# Tuning a minibinder against a bacterial SDR oxidoreductase

The starting design is a 65-residue minibinder that lays a strand and a helix against a bacterial SDR family NAD(P)-dependent oxidoreductase. All structures and binding outcomes here are computed, and none has been measured.

Target sequence: MVNNAAISHAGKPGRPLEEVMQANRASVASLEEMRSVWETNVFGVLAVTQAFLPLLRQSKAARIVNVSSALGSLTLNSDPSWPYYGSFEVIYGASKTALNAITLSLAIELKEAKINVRAVSPGFTATALNNFQGTDTVEEGSREPIRVVLDEEGPSGVFTGPGEAMVPW

Starting design: MTRFSAEFSNGISVTVEFDPDDPRRRRIRVVGAGSNIIVIDPDLDEDEARAAVREAIDTLEEYFS

Predicted complex (target, then binder):
């Protein structure tokens, strides 16, 4: 099972998504909460990657899979026809945008070392972020992250979501 | 061998799992901050791999202190 430890706000998971989006709007977002979420979703991810780089470079099938979100897609958030248009906010959503940037930067830099680096969106149907506990629905939401972790030969520098769909950055 | 976890002062944790039952290779799976998942298949024996993981954890101790 893919363990999604992302923090959407100051370590308090399970808030309704609409409430989180309103509290995290750029005009009113808590900088303290933003720093806390970004510490985990952005800075921590890079730090862990850097610490394990020596081992990554010694591996034949090394891969880095960053669990991101379509909510961090700049392309989708800029498209008024997207069902979640207007949901973009500066704590969680922007943290996943930053994570996507780190993912792409690493994929480019580490291509010659043959280290695969990709981002994956688990989808909304059953995630730890909405505090859902249905086992089948949670397993369905985890299928793409699990598939990508097990995929030794997939492309590097891509962002995918449910059904192996390409997600724009 | 199975699983090792480290927790850091900033609230981040890292779980390292060794999979000795993979018949073709040893795999190290790291689940870290933000559900960052690193899959490693180093050409190292178990003692060497454990030492290298310890060095990575020590590095994180410095980063997060």
């Amino acid at each position: 099972m893919v363990n999604n430890a992302a923090i959407s706000h100051a370590g308090k998971p399970g808030r309704p998504l609409e409430e989180v989006m309103q509290a995290n709007r750029a005009s009113v977002a808590s900088l303290e909460e933003m720093r806390s979420v970004w510490e985990t979703n952005v800075f921590g991810v890079l730090a862990v990657t850097q610490a394990f780089l020596p081992l990554l470079r010694q591996s034949k099938a090394a891969r880095i899979v960053n669990v991101s979100s379509a909510l961090g897609s700049l392309t989708l958030n800029s498209d008024p026809s997207w069902p979640y248009y207007g949901s973009f906010e500066v704590i969680y959503g922007a943290s996943k945008t930053a994570l996507n940037a780190i993912t792409l930067s690493l994929a480019i830099e580490l291509k010659e070392a043959k280290i695969n680096v990709r981002a994956v969106s688990p989808g909304f149907t059953a995630t730890a972020l909405n505090n859902f506990q249905g086992t089948d629905t949670v397993e369905e939401g985890s299928r793409e992250p699990i598939r990508v972790v097990l995929d030794e030969e997939g492309p590097s520098g891509v962002f995918t979501g449910p059904g192996e769909a390409m997600v724009p950055w | 061998m199975t699983r090792f976890s480290a927790e850091f002062s900033n609230g981040i944790s890292v779980t390292v799992e060794f999979d000795p039952d993979d018949p073709r290779r040893r795999r190290i799976r790291v689940v870290g901050a933000g559900s960052n998942i690193i899959v490693i298949d180093p050409d190292l024996d178990e003692d060497e791999a454990r030492a290298a993981v310890r060095e990575a954890i020590d590095t994180l101790e410095e980063y997060f202190s």

The binder's fourth strand pairs with a target strand, I37 and V39 making backbone hydrogen bonds to target V65 and R63. Just beyond it, binder D41, D43 and L44 meet the target loop at Q58 and S59. The binder helix covers a hydrophobic surface that includes target A47, V48, A51, F52 and L55.

Every mutation is in the binder. Each variant is built on and compared with the working design, the best one so far.

## The helix face and the end of the pairing strand

Consider A52L with L60F. Predicted affinity falls far below that of the working design. Binder A52 originally rests on target L55, and L60 on target A47, V48 and A51. The variant cannot be placed reliably, so crowding by the larger side chains is only a plausible explanation.

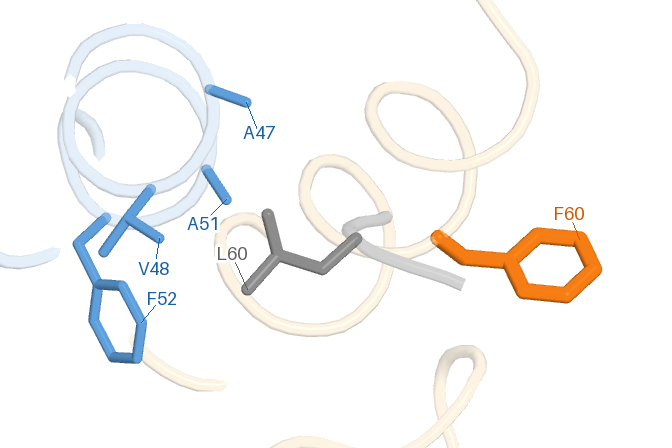
L60F, overlaid on the earlier pose, is shown by target A47, V48, A51 and F52, with the old side chain gray, the new one orange and target residues blue. Each close-up shows one of several predicted models, with close polar atoms joined by dashes; the description keeps to bonds found in a majority of the models.

Together, V14N, R27E, V30L and D41T hurt predicted binding badly. T41 touches target L55 and S59 but lacks the backbone hydrogen bond to S59, and position 30 moves from target F52 to V45 and V48. Binder N14 only grazes the target, and E27 makes no lasting contact. The whole binder shifts, obscuring any single cause.

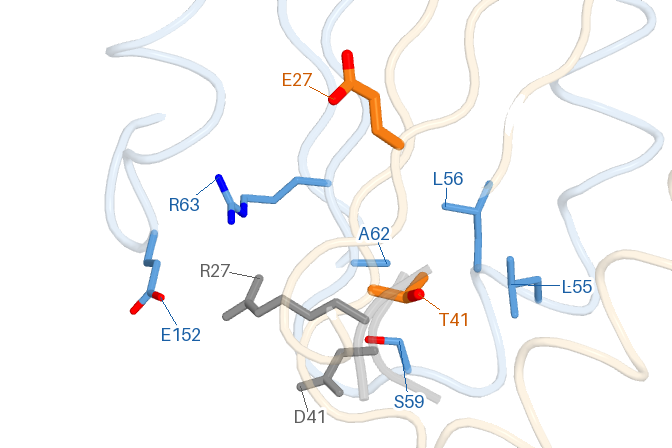
D41T and R27E are shown with target L55, S59, R63 and E152.

Modelled binding by the D41L, A56V variant trails the working design by a wide margin. L41 keeps the backbone bond to target S59, and V56 still meets target A51 and F52. However, binder P42 leaves target L55, while D43 and L44 release target Q58, suggesting that the cost falls on neighbouring residues.

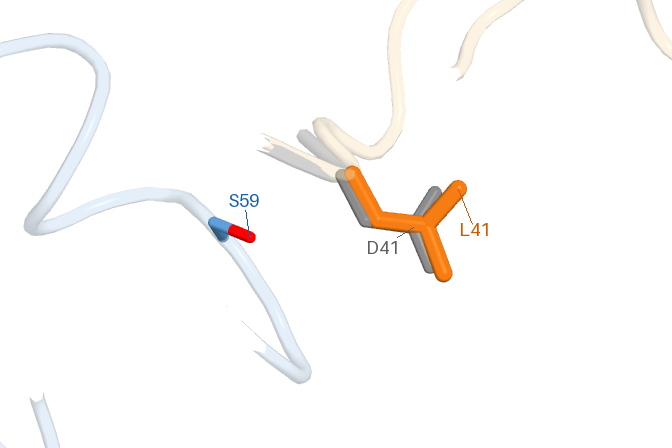
D41L is shown beside target S59.

Take R25H, V39Y, I40Y and F64V. Expected affinity is sharply lowered. Y39 preserves the pairing with target R63, and position 25 remains uninvolved. Y40, though, loses isoleucine's hold on target L55, and V64 no longer reaches target G44 and A47. One hydrophobic contact may have become too bulky and the other too short.

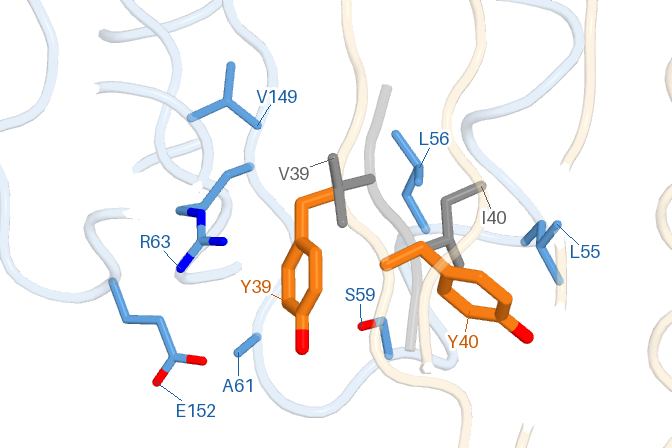
V39Y and I40Y are shown with target L55, L56, R63 and V149.

The combination of R27V, I37A, I40E and A56K greatly weakens computed binding. In a shifted pose, E40 exchanges packing on target L55 for a salt bridge to R63 and a backbone bond to S59, while A37 loses its pairing with target V65. K56 puts a charged side chain against nonpolar target A51 and F52. The salt bridge apparently cannot compensate.

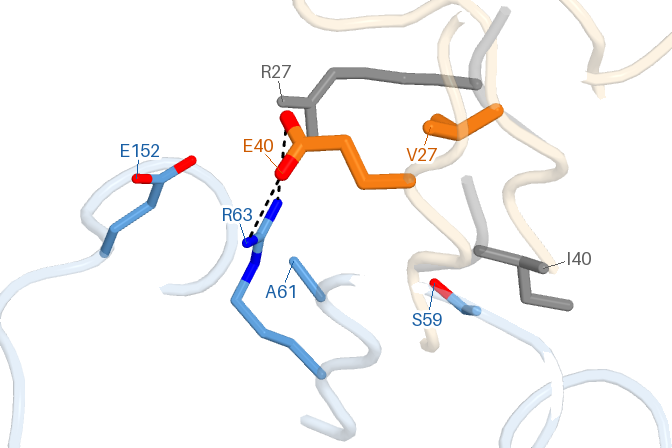
I40E and R27V are shown with target S59, A61, R63 and E152, the old binder overlaid on the new pose.

## The third strand and the middle of the pairing strand

With A33G and F64L, predicted binding falls behind the working design. The methyl group of binder A33 sits among target T40, G44 and V45, and glycine gives up those contacts. L64 only brushes target A47, where phenylalanine covered both G44 and A47. Both mutations probably leave surface unfilled.

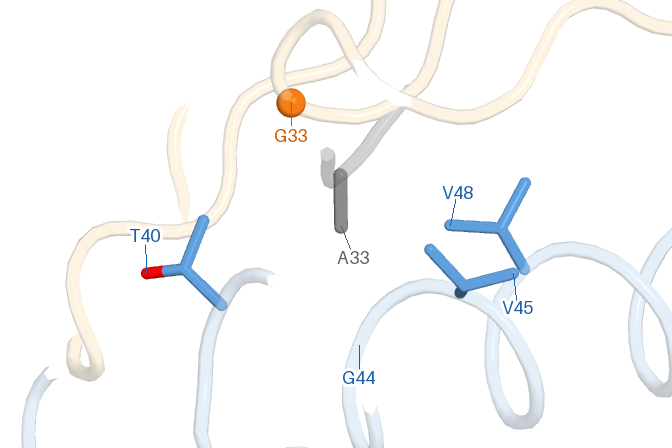
A33G is shown with target T40, G44, V45 and V48.

Consider A33L with P42A. Modelled affinity is lowered. L33 touches the same target residues as alanine, but A42 loses proline's contact with target L55, and the following binder loop detaches from target Q58. Proline's rigidity may help position that loop, although the two effects are not separated.

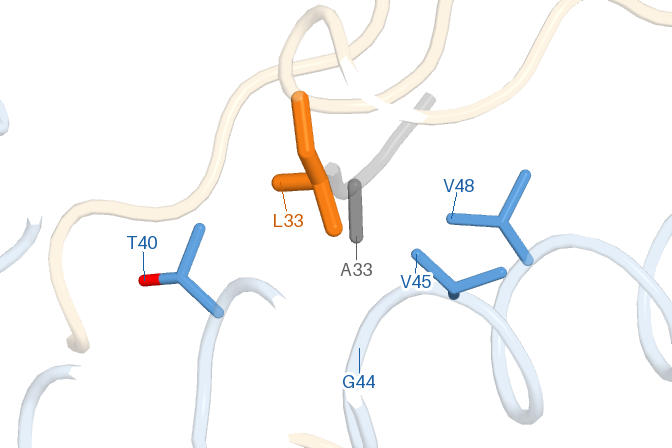
A33L is shown against target T40, G44, V45 and V48.

The V39Q, A56F pair severely hurts predicted binding. Q39 adds a contact with target V149 and F56 adds one with target V48, yet binder L60 loses target A47, and the loop again lets go of target Q58. The large ring may wedge the helix out of position, so added contacts need not mean a better fit.

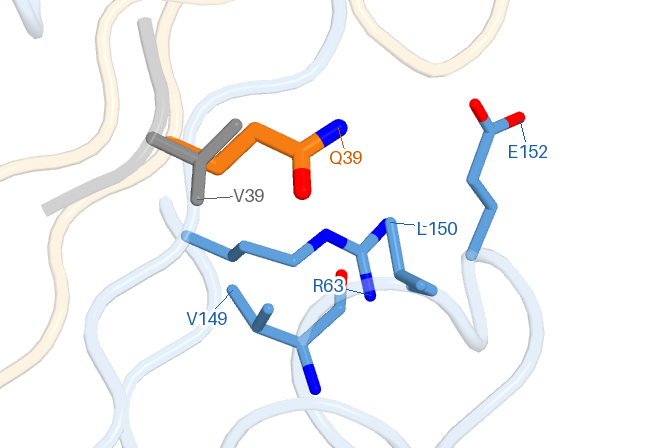
V39Q is shown with target R63, V149, L150 and E152.

Computed binding by the A33P, V39I variant surpasses that of the working design. P33 keeps alanine's contacts and also reaches target V48. I39 retains the pairing with target R63 and extends to V149. Each adds a little nonpolar bulk, plausibly filling space without displacing its neighbours. Both are carried forward.

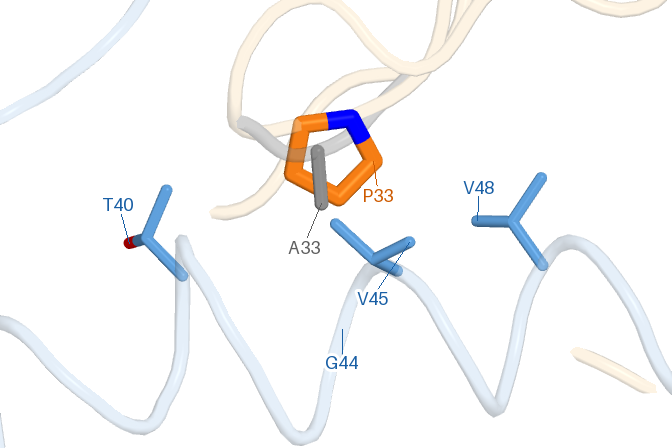
A33P is shown among target T40, G44, V45 and V48.

Now take I39R with Y63H. Predicted affinity drops relative to the new working design. R39 keeps its backbone bond but loses target V149 and brings a positive charge close to target R63. Since H63 still lies on target A47, repulsion and lost packing at position 39 are the likelier causes.

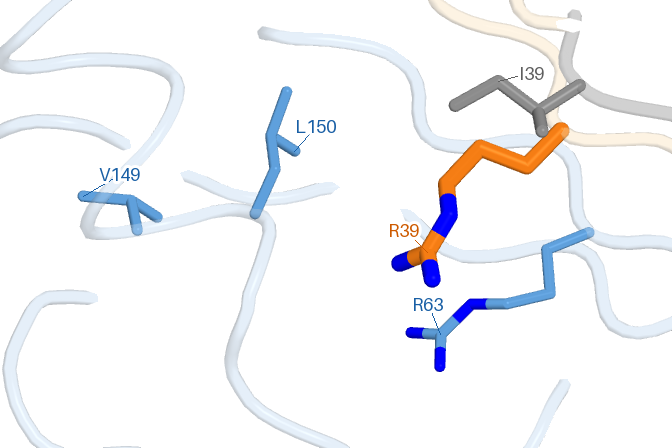
I39R is shown with target R63, V149 and L150.

## The turn into the pairing strand

The S35D, I37V change is neutral for predicted binding. D35 trades contacts with target N3 and V67, including a backbone bond, for one with target M1. V37 loses target V2 but still pairs with V65 and touches V149, which may be what matters there. The working design stays unchanged.

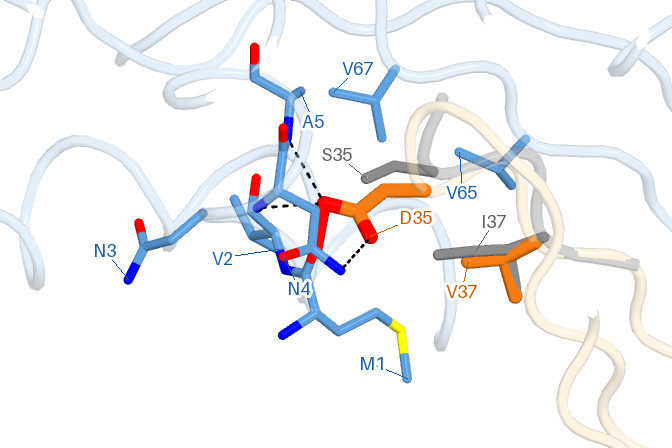
S35D and I37V are shown with target M1, V2, N3, V65 and V67.

Modelled binding by the P33A, I37V variant resembles that of the working design, and it is not adopted. A33 retains target G44 and V45 while losing T40 and V48, and V37 again preserves the pairing. This tolerance cautions against crediting proline alone for the earlier gain.

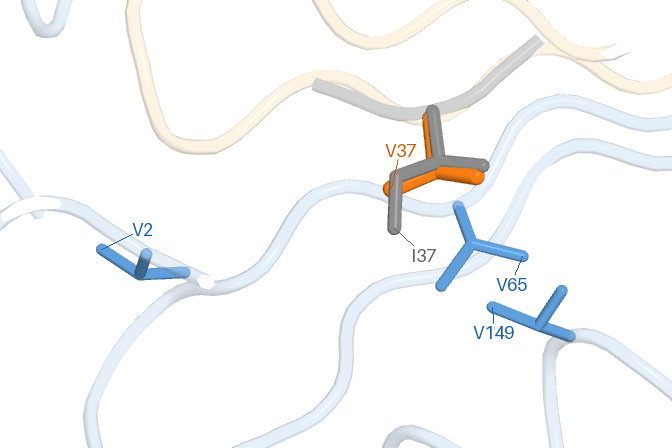
I37V is shown beside target V2, V65 and V149.

Consider N10Q, I12V, I28F and S35T. Expected affinity is reduced. F28 settles on target L55, and T35 swaps a backbone bond with target V67 for hydrogen bonds to V65 and N66. Meanwhile, binder positions 10 and 12 both lose target E39, and P42 loses target L55. These losses may outweigh the gains.

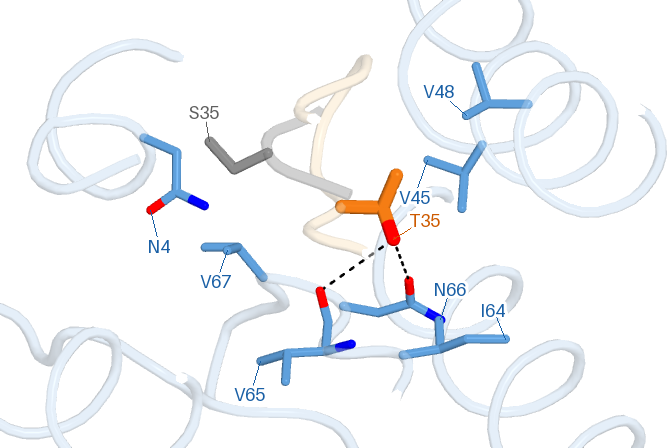
S35T is shown with target V45, V65, N66 and V67.

G34A with V53I hurts computed binding. A34 gains a backbone bond to target K96, but the binder shifts away from target E39, and I53 has no stable partner. Glycine permits backbone angles that alanine disfavours, so a reshaped turn could explain the movement.

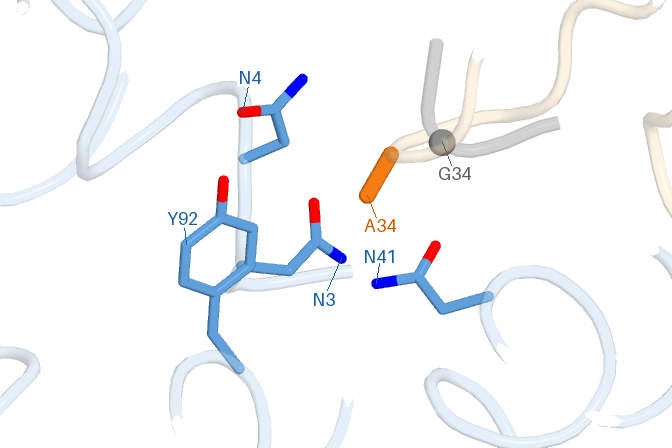
G34A is shown with target N3, N4, N41 and Y92, the old binder overlaid on the new pose.

## Strand and helix around the target helix

Predicted binding by the N36Q, I37V, V53I, A56G variant exceeds that of the working design. Binder N36 already touches target V45 and hydrogen bonds to N66. The longer glutamine keeps both and adds bonds to target T49 and the V45 backbone. V37 maintains the pairing, while I53 and G56 only skim the target. Glutamine's reach is an attractive explanation, but no variant isolates it. All four mutations are carried forward.

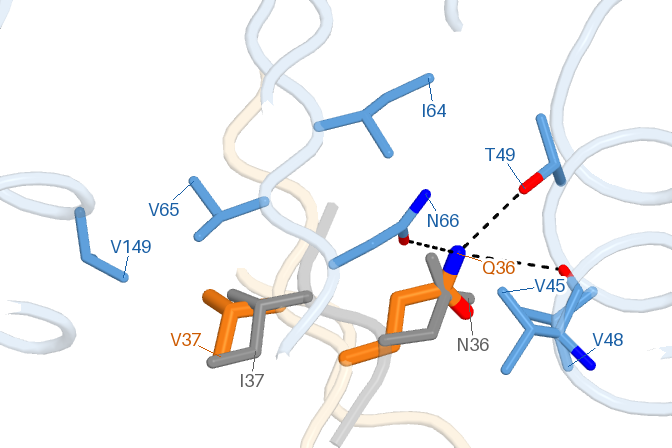
N36Q and I37V are shown with target V45, T49, V65, N66 and V149.

Take R25N with L60E. Modelled affinity is greatly lowered. Position 25 has no stable target contact in either form. Binder L60 covers target A47, V48 and A51, whereas E60 forms a salt bridge with target K96 in a shifted pose. The cost of burying a carboxylate on a nonpolar patch probably drives the rearrangement.

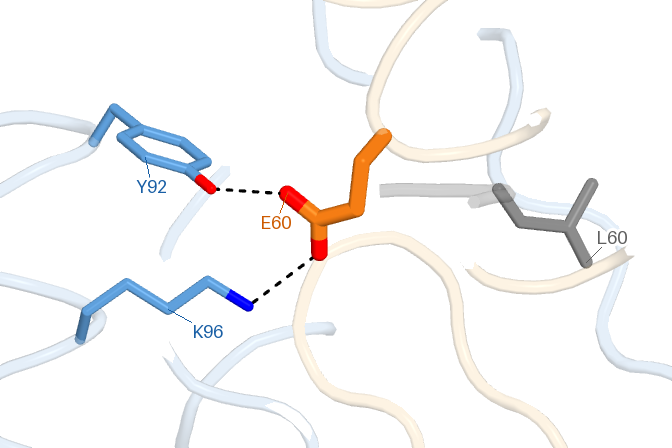
L60E is shown with target Y92 and K96, the old binder overlaid on the new pose.

## The interface as a whole

The best design by prediction carries A33P, N36Q, I37V, V39I, V53I and A56G.

Final design: MTRFSAEFSNGISVTVEFDPDDPRRRRIRVVGPGSQVIIIDPDLDEDEARAAIREGIDTLEEYFS

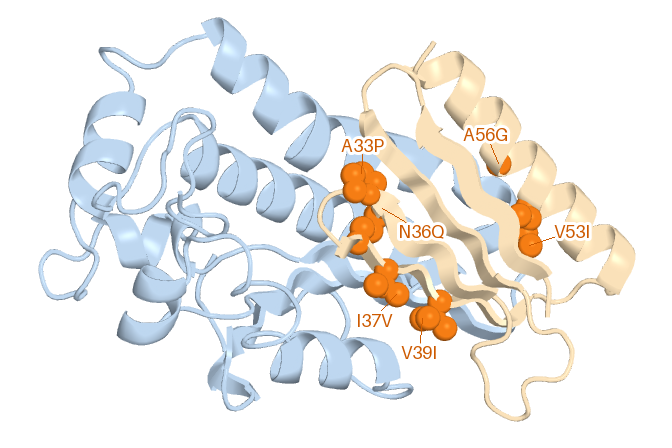
The final complex is shown with the target pale blue, the binder pale orange and side chains that differ from the start as orange spheres.

The predictions favor a binder strand paired with target R63 and V65 and bearing branched aliphatic side chains: valine or isoleucine at 37, and isoleucine at 39 and 40. They favor a design with glutamine at 36, reaching target T49 and N66, along with compact proline or alanine at 33 and glycine at 34. Binder residues 41 to 44 are best left seated on the target loop around Q58.

On the binder helix, the preferred designs keep leucine at 60, phenylalanine at 64 and small residues at 52 and 56. The predictions disfavor extra bulk at 56, charge against the hydrophobic patch, a positive side chain beside target R63, and new polar contacts that come with a displaced binder. Because the mutations come in groups, each of these preferences remains an inference.